Target, rhamnose mutarotase from Pleosporales: MSSKGLWQPKQPDSASMNKTNQGPRRIGQWLYLRPEKIEEYKKCHAAVWPEVLAQIADSNVKDYSIFLSMHPRPTLFASFKYVGHKFDEDMARMAANPKVQEWWRMTDGMQESPVDGAVGSASGPGWWGQTEEVFYVE

Starting nanobody, numbered sequentially: QVQLVESGGALVQPGGSLRLSCAASGFTVSDNDMRWYRQAPGKEREWVAGMYLIGGGTSYEDSVKGRFTISRDDARNTVYLQMNSLKPEDTAVYYCNVQIGKQYWGQGTQVTVSS

Predicted starting complex, target first:
């Protein structure tokens, strides 16, 4: 440490020159949960469809958690860690899965988006709001 | 500080083309959903196009689909809106947008399509 004098940044590896595709990436998202849908939401997430779970695993997504905060209004916070090498391709393949699309159509009906003009996860300006990562330690 | 600066707005003839740019600072465009909105005189701001982190690439409002293309240049931390086959009803101030906890907007760039 003292022998170096200065911190040196890690050089990009030769396998990827596009930082957006190379993991690890940590993603945080949020939106509102309709109060009357809280129990239904918890119930379906206690038994997520096997095809959806398989796609999440096949997409290099790790540590996927969804948290519910009740105050001041029911709000969902999701986080996950992407550990693959082709983020754009992995996310596109997940979004193209018909079972994932069916799952998202169901959950859209339980949620309310903070995105201006949102109409659902399948079309329009998007659905989940994003967050700023303000702290991380490995 | 999150900042978005739009540029490239101009007066163009119907059928013409224009490319808008959104230079971003204070965050990385490839880590976030990026969106274009527009506001015509006397109308509410409406979504035009988006580029999404999760869920597959890009999406467009029906009236611009096939004519407008959103893209990004990660090295320049910049988002683009390529606008082809422009029509008088595309006349508006165009805004770049990111939502990171709260909404951030640029100051807009004026696009005017008239003969």
């Amino acid at each position: 440490m003292s022998s170096k004098g200065l911190w040196q940044p890690k050089q990009p590896d030769s396998a990827s020159m596009n930082k957006t595709n190379q993991g690890p990436r940590r993603i945080g998202q949020w939106l509102y949960l309709r109060p009357e849908k809280i129990e239904e939401y918890k119930k379906c997430h206690a038994a997520v469809w096997p095809e959806v779970l398989a796609q999440i695993a096949d997409s290099n997504v790790k540590d996927y958690s969804i948290f519910l905060s009740m105050h001041p209004r029911p709000t969902l916070f999701a986080s996950f860690k992407y550990v693959g090498h082709k983020f754009d391709e992995d996310m596109a393949r997940m979004a193209a899965n018909p079972k994932v699309q069916e799952w998202w159509r169901m959950t859209d009906g339980m949620q309310e988006s903070p995105v201006d003009g949102a109409v659902g996860s399948a079309s329009g300006p998007g659905w989940w709001g994003q967050t700023e990562e303000v702290f991380y330690v490995e | 500080q999150v900042q978005l600066v739009e540029s490239g707005g101009a007066l163009v003839q119907p059928g013409g083309s224009l490319r808008l740019s959104c230079a971003a600072s204070g965050f990385t465009v490839s880590d976030n959903d990026m969106r274009w909105y527009r506001q015509a005189p006397g109308k509410e701001r409406e979504w035009v196009a988006g580029m999404y982190l999760i869920g597959g690439g890009t999406s467009y409002e029906d009236s611009v689909k096939g004519r407008f293309t959103i893209s990004r240049d990660d090295a320049r931390n910049t988002v683009y809106l390529q606008m082809n086959s422009l029509k008088p009803e595309d006349t508006a101030v165009y805004y770049c947008n990111v939502q990171i906890g709260k909404q951030y907007w640029g100051q807009g760039t004026q696009v005017t399509v008239s003969s």

All structures and binding changes are computational predictions, unconfirmed by measurement.

## Trial 1: L53A

Predicted binding is severely impaired by L53A in CDR2. The binder's Leu53 rests against target Phe87, and shortening it to alanine plausibly removes that hydrophobic contact, although the variant cannot be placed reliably on the target. The starting design remains the current lead.

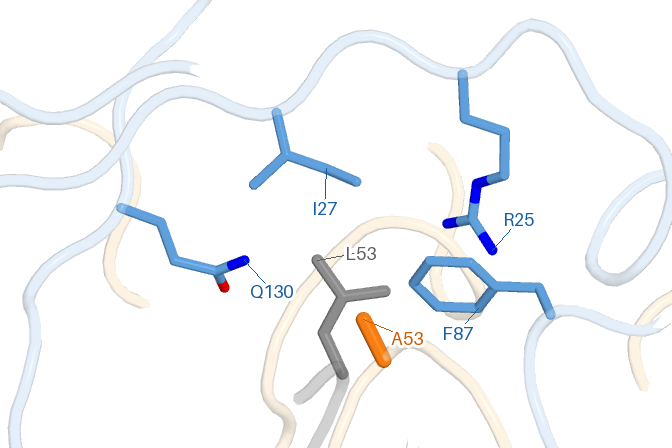
L53A overlaid on the earlier pose near target Arg25, Ile27, Phe87 and Gln130, with the old side chain gray, the new one orange and target residues blue. In every panel, a dashed line is a polar contact in that particular model; the text counts only contacts that most of the models share.

## Trial 2: L53F/S59R

With L53F/S59R in CDR2, the binder is expected to grip the target about as well as before. In a shifted pose, residue 53 trades target Phe87 for Gln130, while Arg59 hydrogen-bonds to the backbone of target Gly124, which serine only grazed. Gains and losses may cancel, and neither substitution is kept.

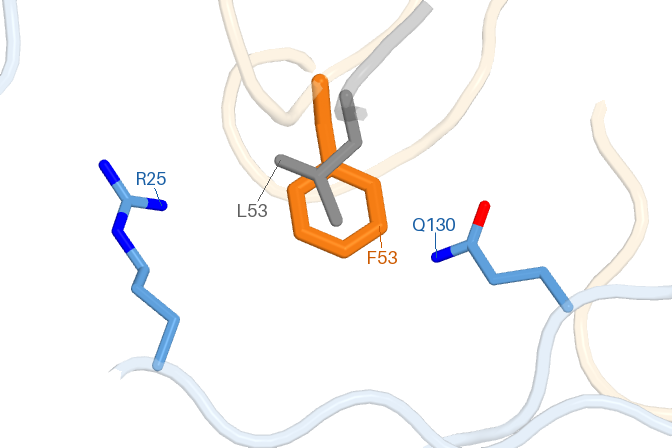
L53F near target Arg25 and Gln130, with the old binder overlaid on the new pose.

## Trial 3: Y52N

The computed outcome of Y52N in CDR2 is a gain in binding. Tyr52 lies against target Pro125 and hydrogen-bonds to the backbone there and at Gly124, whereas the smaller asparagine keeps only the Gly124 bond. The pose shifts, moving binder Gln99 from target Gly129 to Pro114, but the contacts do not readily explain the gain. This variant becomes the current lead.

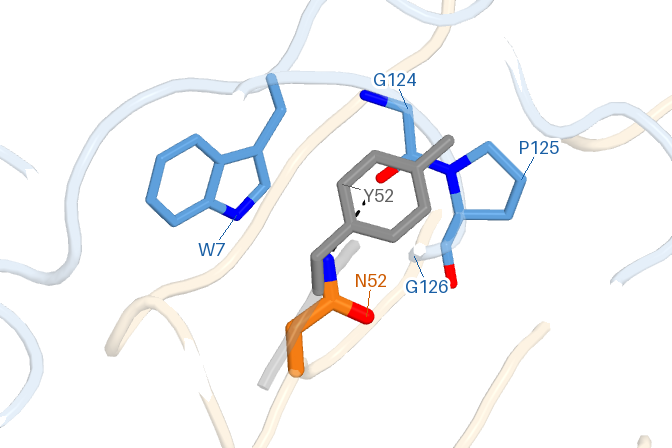
Y52N beside target Gly124, Pro125 and Gly126.

## Trial 4: L53I

Relative to the current lead, L53I seems to leave modelled complex formation unaffected. Isoleucine preserves leucine's size and hydrophobicity but only brushes target Phe87. As the pose adjusts, binder Ile54 meets target Met91, which may compensate. Leu53 stays.

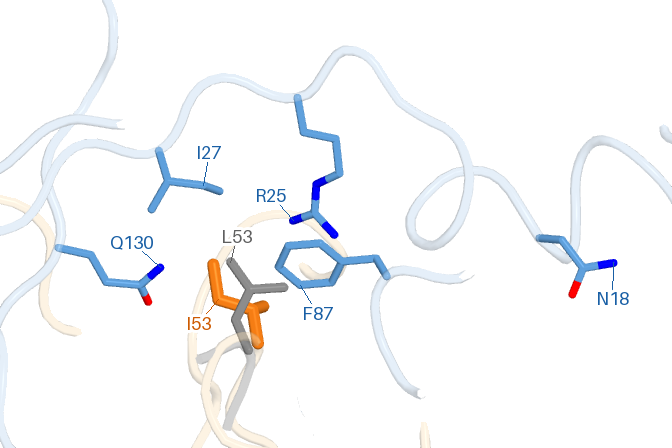
L53I near target Arg25, Ile27, Phe87 and Gln130.

## Trial 5: S30Y

S30Y in CDR1 yields a better predicted binder than the current lead. The backbone hydrogen bond to target Arg25 survives a shift in pose, and tyrosine adds packing against target Lys19, Thr20 and Arg25. Its ring probably helps by covering surface that serine cannot reach. S30Y is carried forward with Y52N.

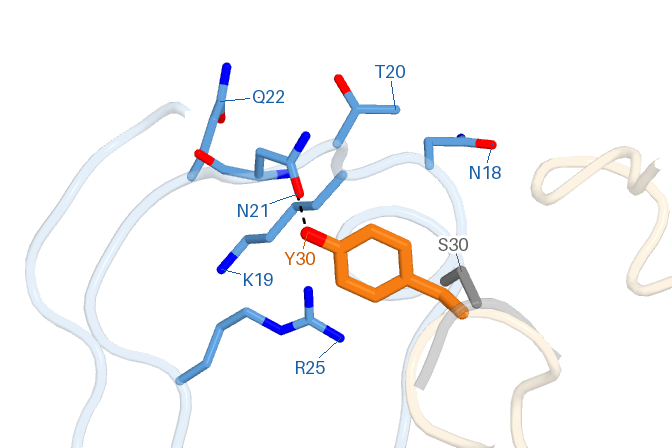
S30Y beside target Lys19, Thr20 and Arg25.

## Trial 6: L53Y

Set against the current lead, the L53Y variant shows far inferior predicted binding. A larger ring with a polar hydroxyl may fit poorly where leucine meets target Phe87, but no dependable pose is available to support this. The substitution is dropped.

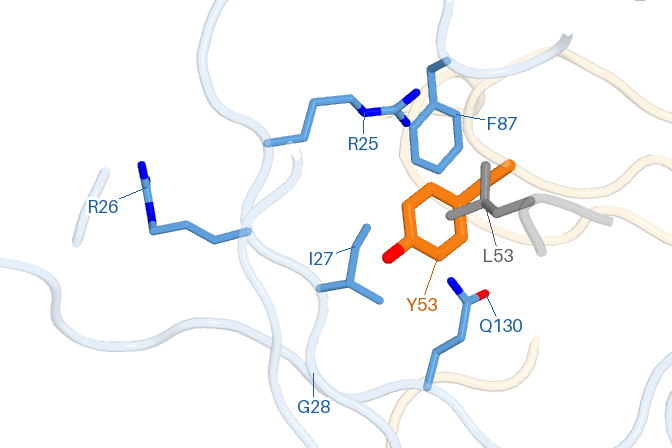
L53Y overlaid on the earlier pose near target Arg25, Ile27, Phe87 and Gln130.

## Trial 7: N52A/L53H

Modelled binding is greatly impaired in the N52A/L53H variant. Alanine gives up the hydrogen bond to target Gly124, and His53 contacts target Gln130 instead of Phe87. The binder also repositions, so that its Tyr30 and Asp31 lose their hold on target Arg25. This wider disruption may explain the decline, which cannot be assigned to either substitution alone. Both are discarded.

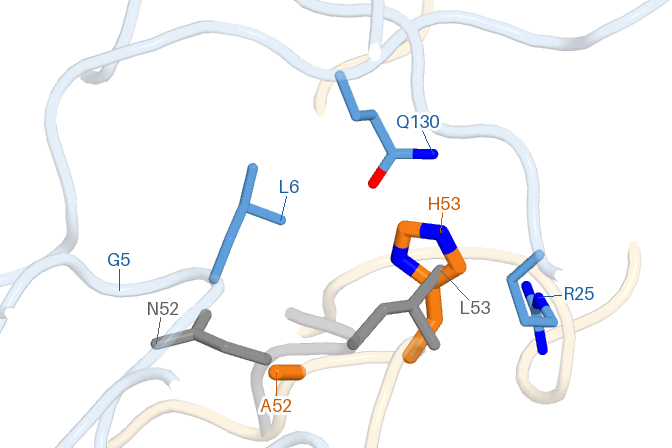
N52A/L53H with target Gly5, Leu6, Arg25 and Gln130, the old binder overlaid on the new pose.

## Trial 8: D31L

With D31L in CDR1, the binder is predicted to hold the target less well. Asp31 forms a salt bridge with target Arg25 and a backbone hydrogen bond to target Gln130. Leucine makes neither, and the neighbouring binder Tyr30 also loses contact with Arg25. The negative charge appears to secure this part of the loop, and Asp31 is retained.

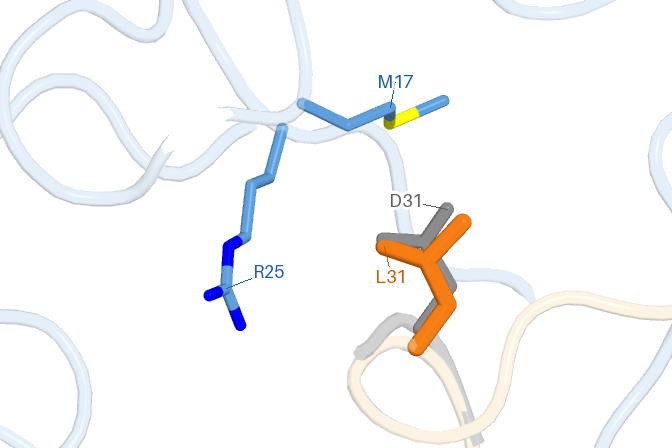
D31L near target Met17 and Arg25.

## Trial 9: Y30K

The expected outcome of Y30K is a loss of binding. Lysine keeps the backbone bond to target Arg25 but not the ring's packing against target Lys19, Thr20 and Arg25. Its positive charge may also suit these basic surroundings poorly. The current lead keeps Tyr30.

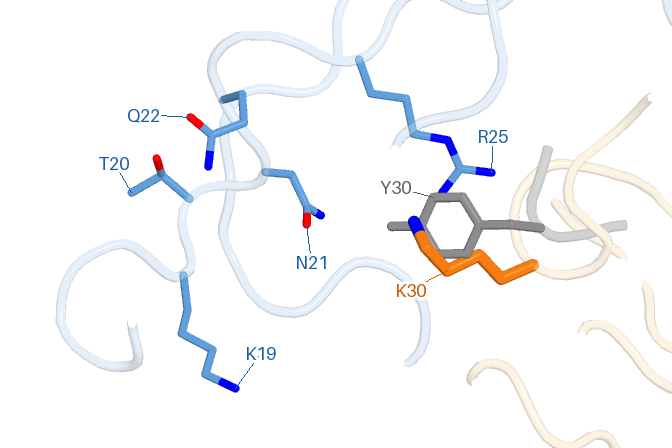
Y30K beside target Lys19, Thr20 and Arg25.

## Trial 10: N32Y/Q99L

Relative to the current lead, N32Y/Q99L, spanning CDR1 and CDR3, is predicted to favor complex formation. Tyr32 maintains contact with target Gln130 and adds a hydrogen bond to the target's Thr131 backbone. Like glutamine, Leu99 touches target Gly129 and bonds to the Gln130 backbone, but it exchanges target Trp30 for Pro114 and Val115, nonpolar partners suited to leucine. Binder Asn52 loses its bond to target Gly124. Either substitution or both could drive the gain, and the pair joins the current lead.

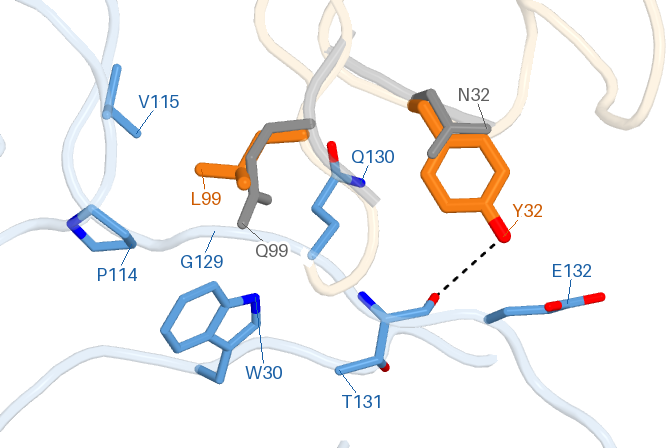
N32Y/Q99L among target Trp30, Pro114, Val115 and Gly129 through Glu132.

## Trial 11: Y32L/N52Y

Y32L/N52Y gives a worse predicted binder than the current lead. Leu32 still touches target Gln130 but has no hydroxyl to bond with target Thr131. Tyr52 recovers its contacts with target Gly124 and Pro125, yet tyrosine was already the less favorable residue here in trial 3. Both substitutions may contribute, and neither is adopted.

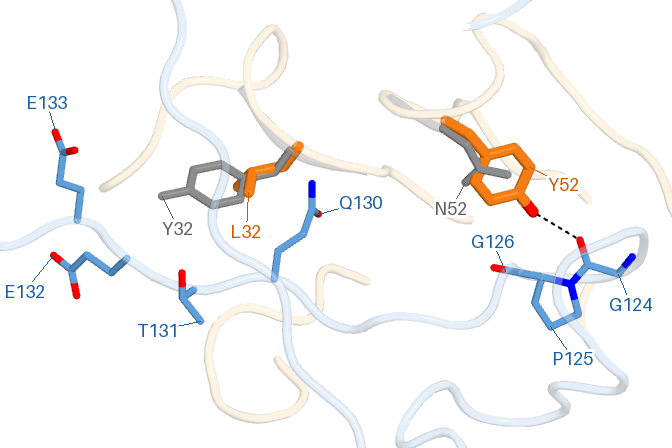
Y32L/N52Y with target Gly124, Pro125, Gln130 and Thr131.

## Trial 12: Y30S/D33N

Compared with the current lead, the CDR1 variant Y30S/D33N has inferior computed binding. Ser30 loses tyrosine's packing and backbone bond with target Arg25, while Asn33 reproduces aspartate's contacts with target Gln130. This points toward position 30, in line with trial 5, although D33N is not tested alone. The pair is set aside.

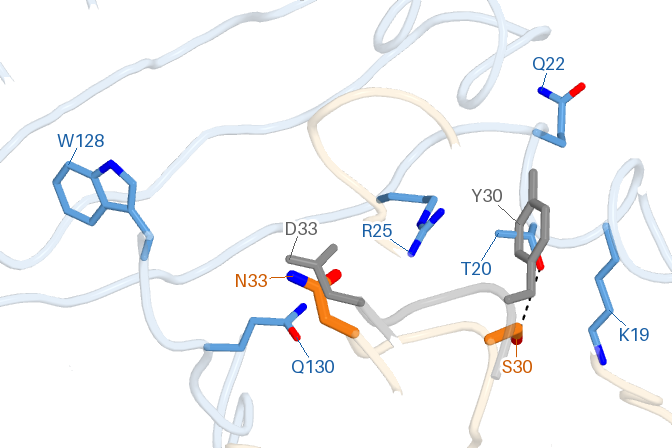
Y30S/D33N near target Thr20, Arg25, Trp128 and Gln130.

## Trial 13: Y30N

Predicted binding is essentially unchanged by Y30N. Asparagine preserves the backbone bond to target Arg25 and moves its packing from that residue to target Thr20. An aromatic ring therefore seems dispensable if the side chain still lies against this stretch. Tyr30 stays.

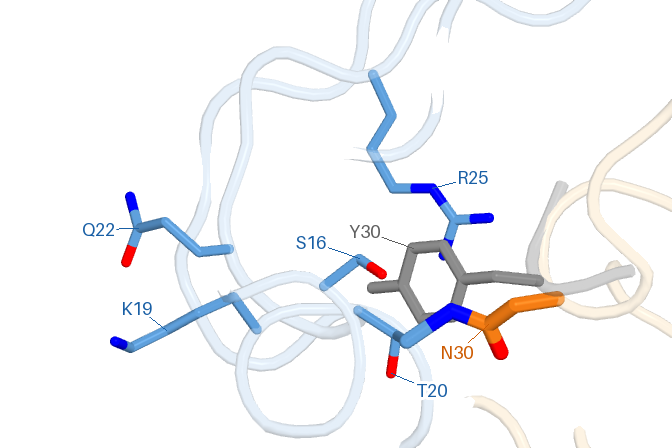
Y30N beside target Lys19, Thr20 and Arg25.

## Trial 14: S59Q

With S59Q, the binder's modelled grip is about the same. Glutamine loses serine's hydrogen bond to the backbone of target Gly124, but binder Asn52 regains one there. Elsewhere, a salt bridge forms between binder Asp31 and target Lys19, while one between binder Arg45 and target Asp116 breaks. These exchanges may balance, and Ser59 is retained.

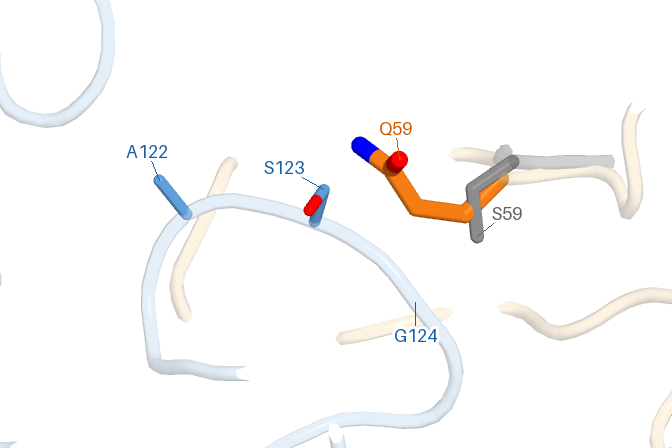
S59Q beside target Ala122, Ser123 and Gly124.

## Trial 15: G101W

G101W in CDR3 brings no real change in predicted binding. Tryptophan keeps the backbone pairing with target Gln130 and adds contacts with the target's aromatic Trp30 and Phe77. However, binder Tyr32 loses its bond to target Thr131 and binder Thr28 leaves target Met17, possibly offsetting the added packing. Gly101 stays.

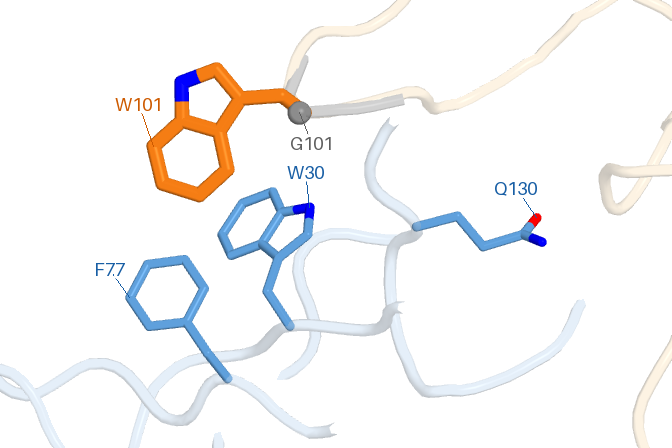
G101W near target Trp30, Phe77 and Gln130.

## What the predictions favor

The best design carries S30Y/N32Y/Y52N/Q99L. Its interface is modelled with confidence, and it is predicted to bind far better than the starting nanobody.

Final sequence: QVQLVESGGALVQPGGSLRLSCAASGFTVYDYDMRWYRQAPGKEREWVAGMNLIGGGTSYEDSVKGRFTISRDDARNTVYLQMNSLKPEDTAVYYCNVLIGKQYWGQGTQVTVSS

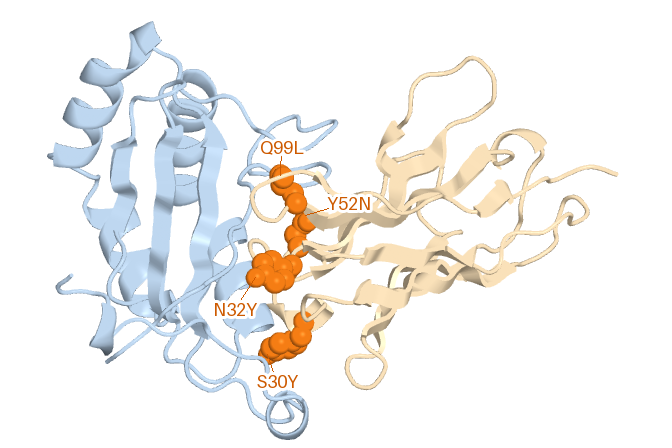
The final complex, with the target pale blue, the binder pale orange and side chains that differ from the start as orange spheres.

The modelled interface centres on target Gly129 through Glu132, engaged by binder residues 31 to 33 and 99 to 101 through packing and backbone hydrogen bonds. Here the predictions favor a hydrogen-bonding tyrosine at binder position 32 together with a nonpolar leucine at 99. Near target Arg25, they favor an acidic residue at 31 and a side chain at 30 that packs against the target, such as tyrosine or asparagine.

In CDR2, asparagine is preferred over tyrosine at 52, and leucine or isoleucine suits 53, near target Phe87. Other binder residues contribute contacts but were never varied: Ile54 meets target Phe80 and Trp104, Arg35 and Trp47 meet target Pro125, and Tyr37, Arg45 and Trp105 surround target Asp116.

The predictions argue most strongly against alanine or tyrosine at binder position 53, and against His53 combined with Ala52. They also disfavor leucine at 31 and serine or lysine at 30. The larger side chains tried at 59 and 101 offer no expected advantage, so a new contact is best weighed against what is lost elsewhere.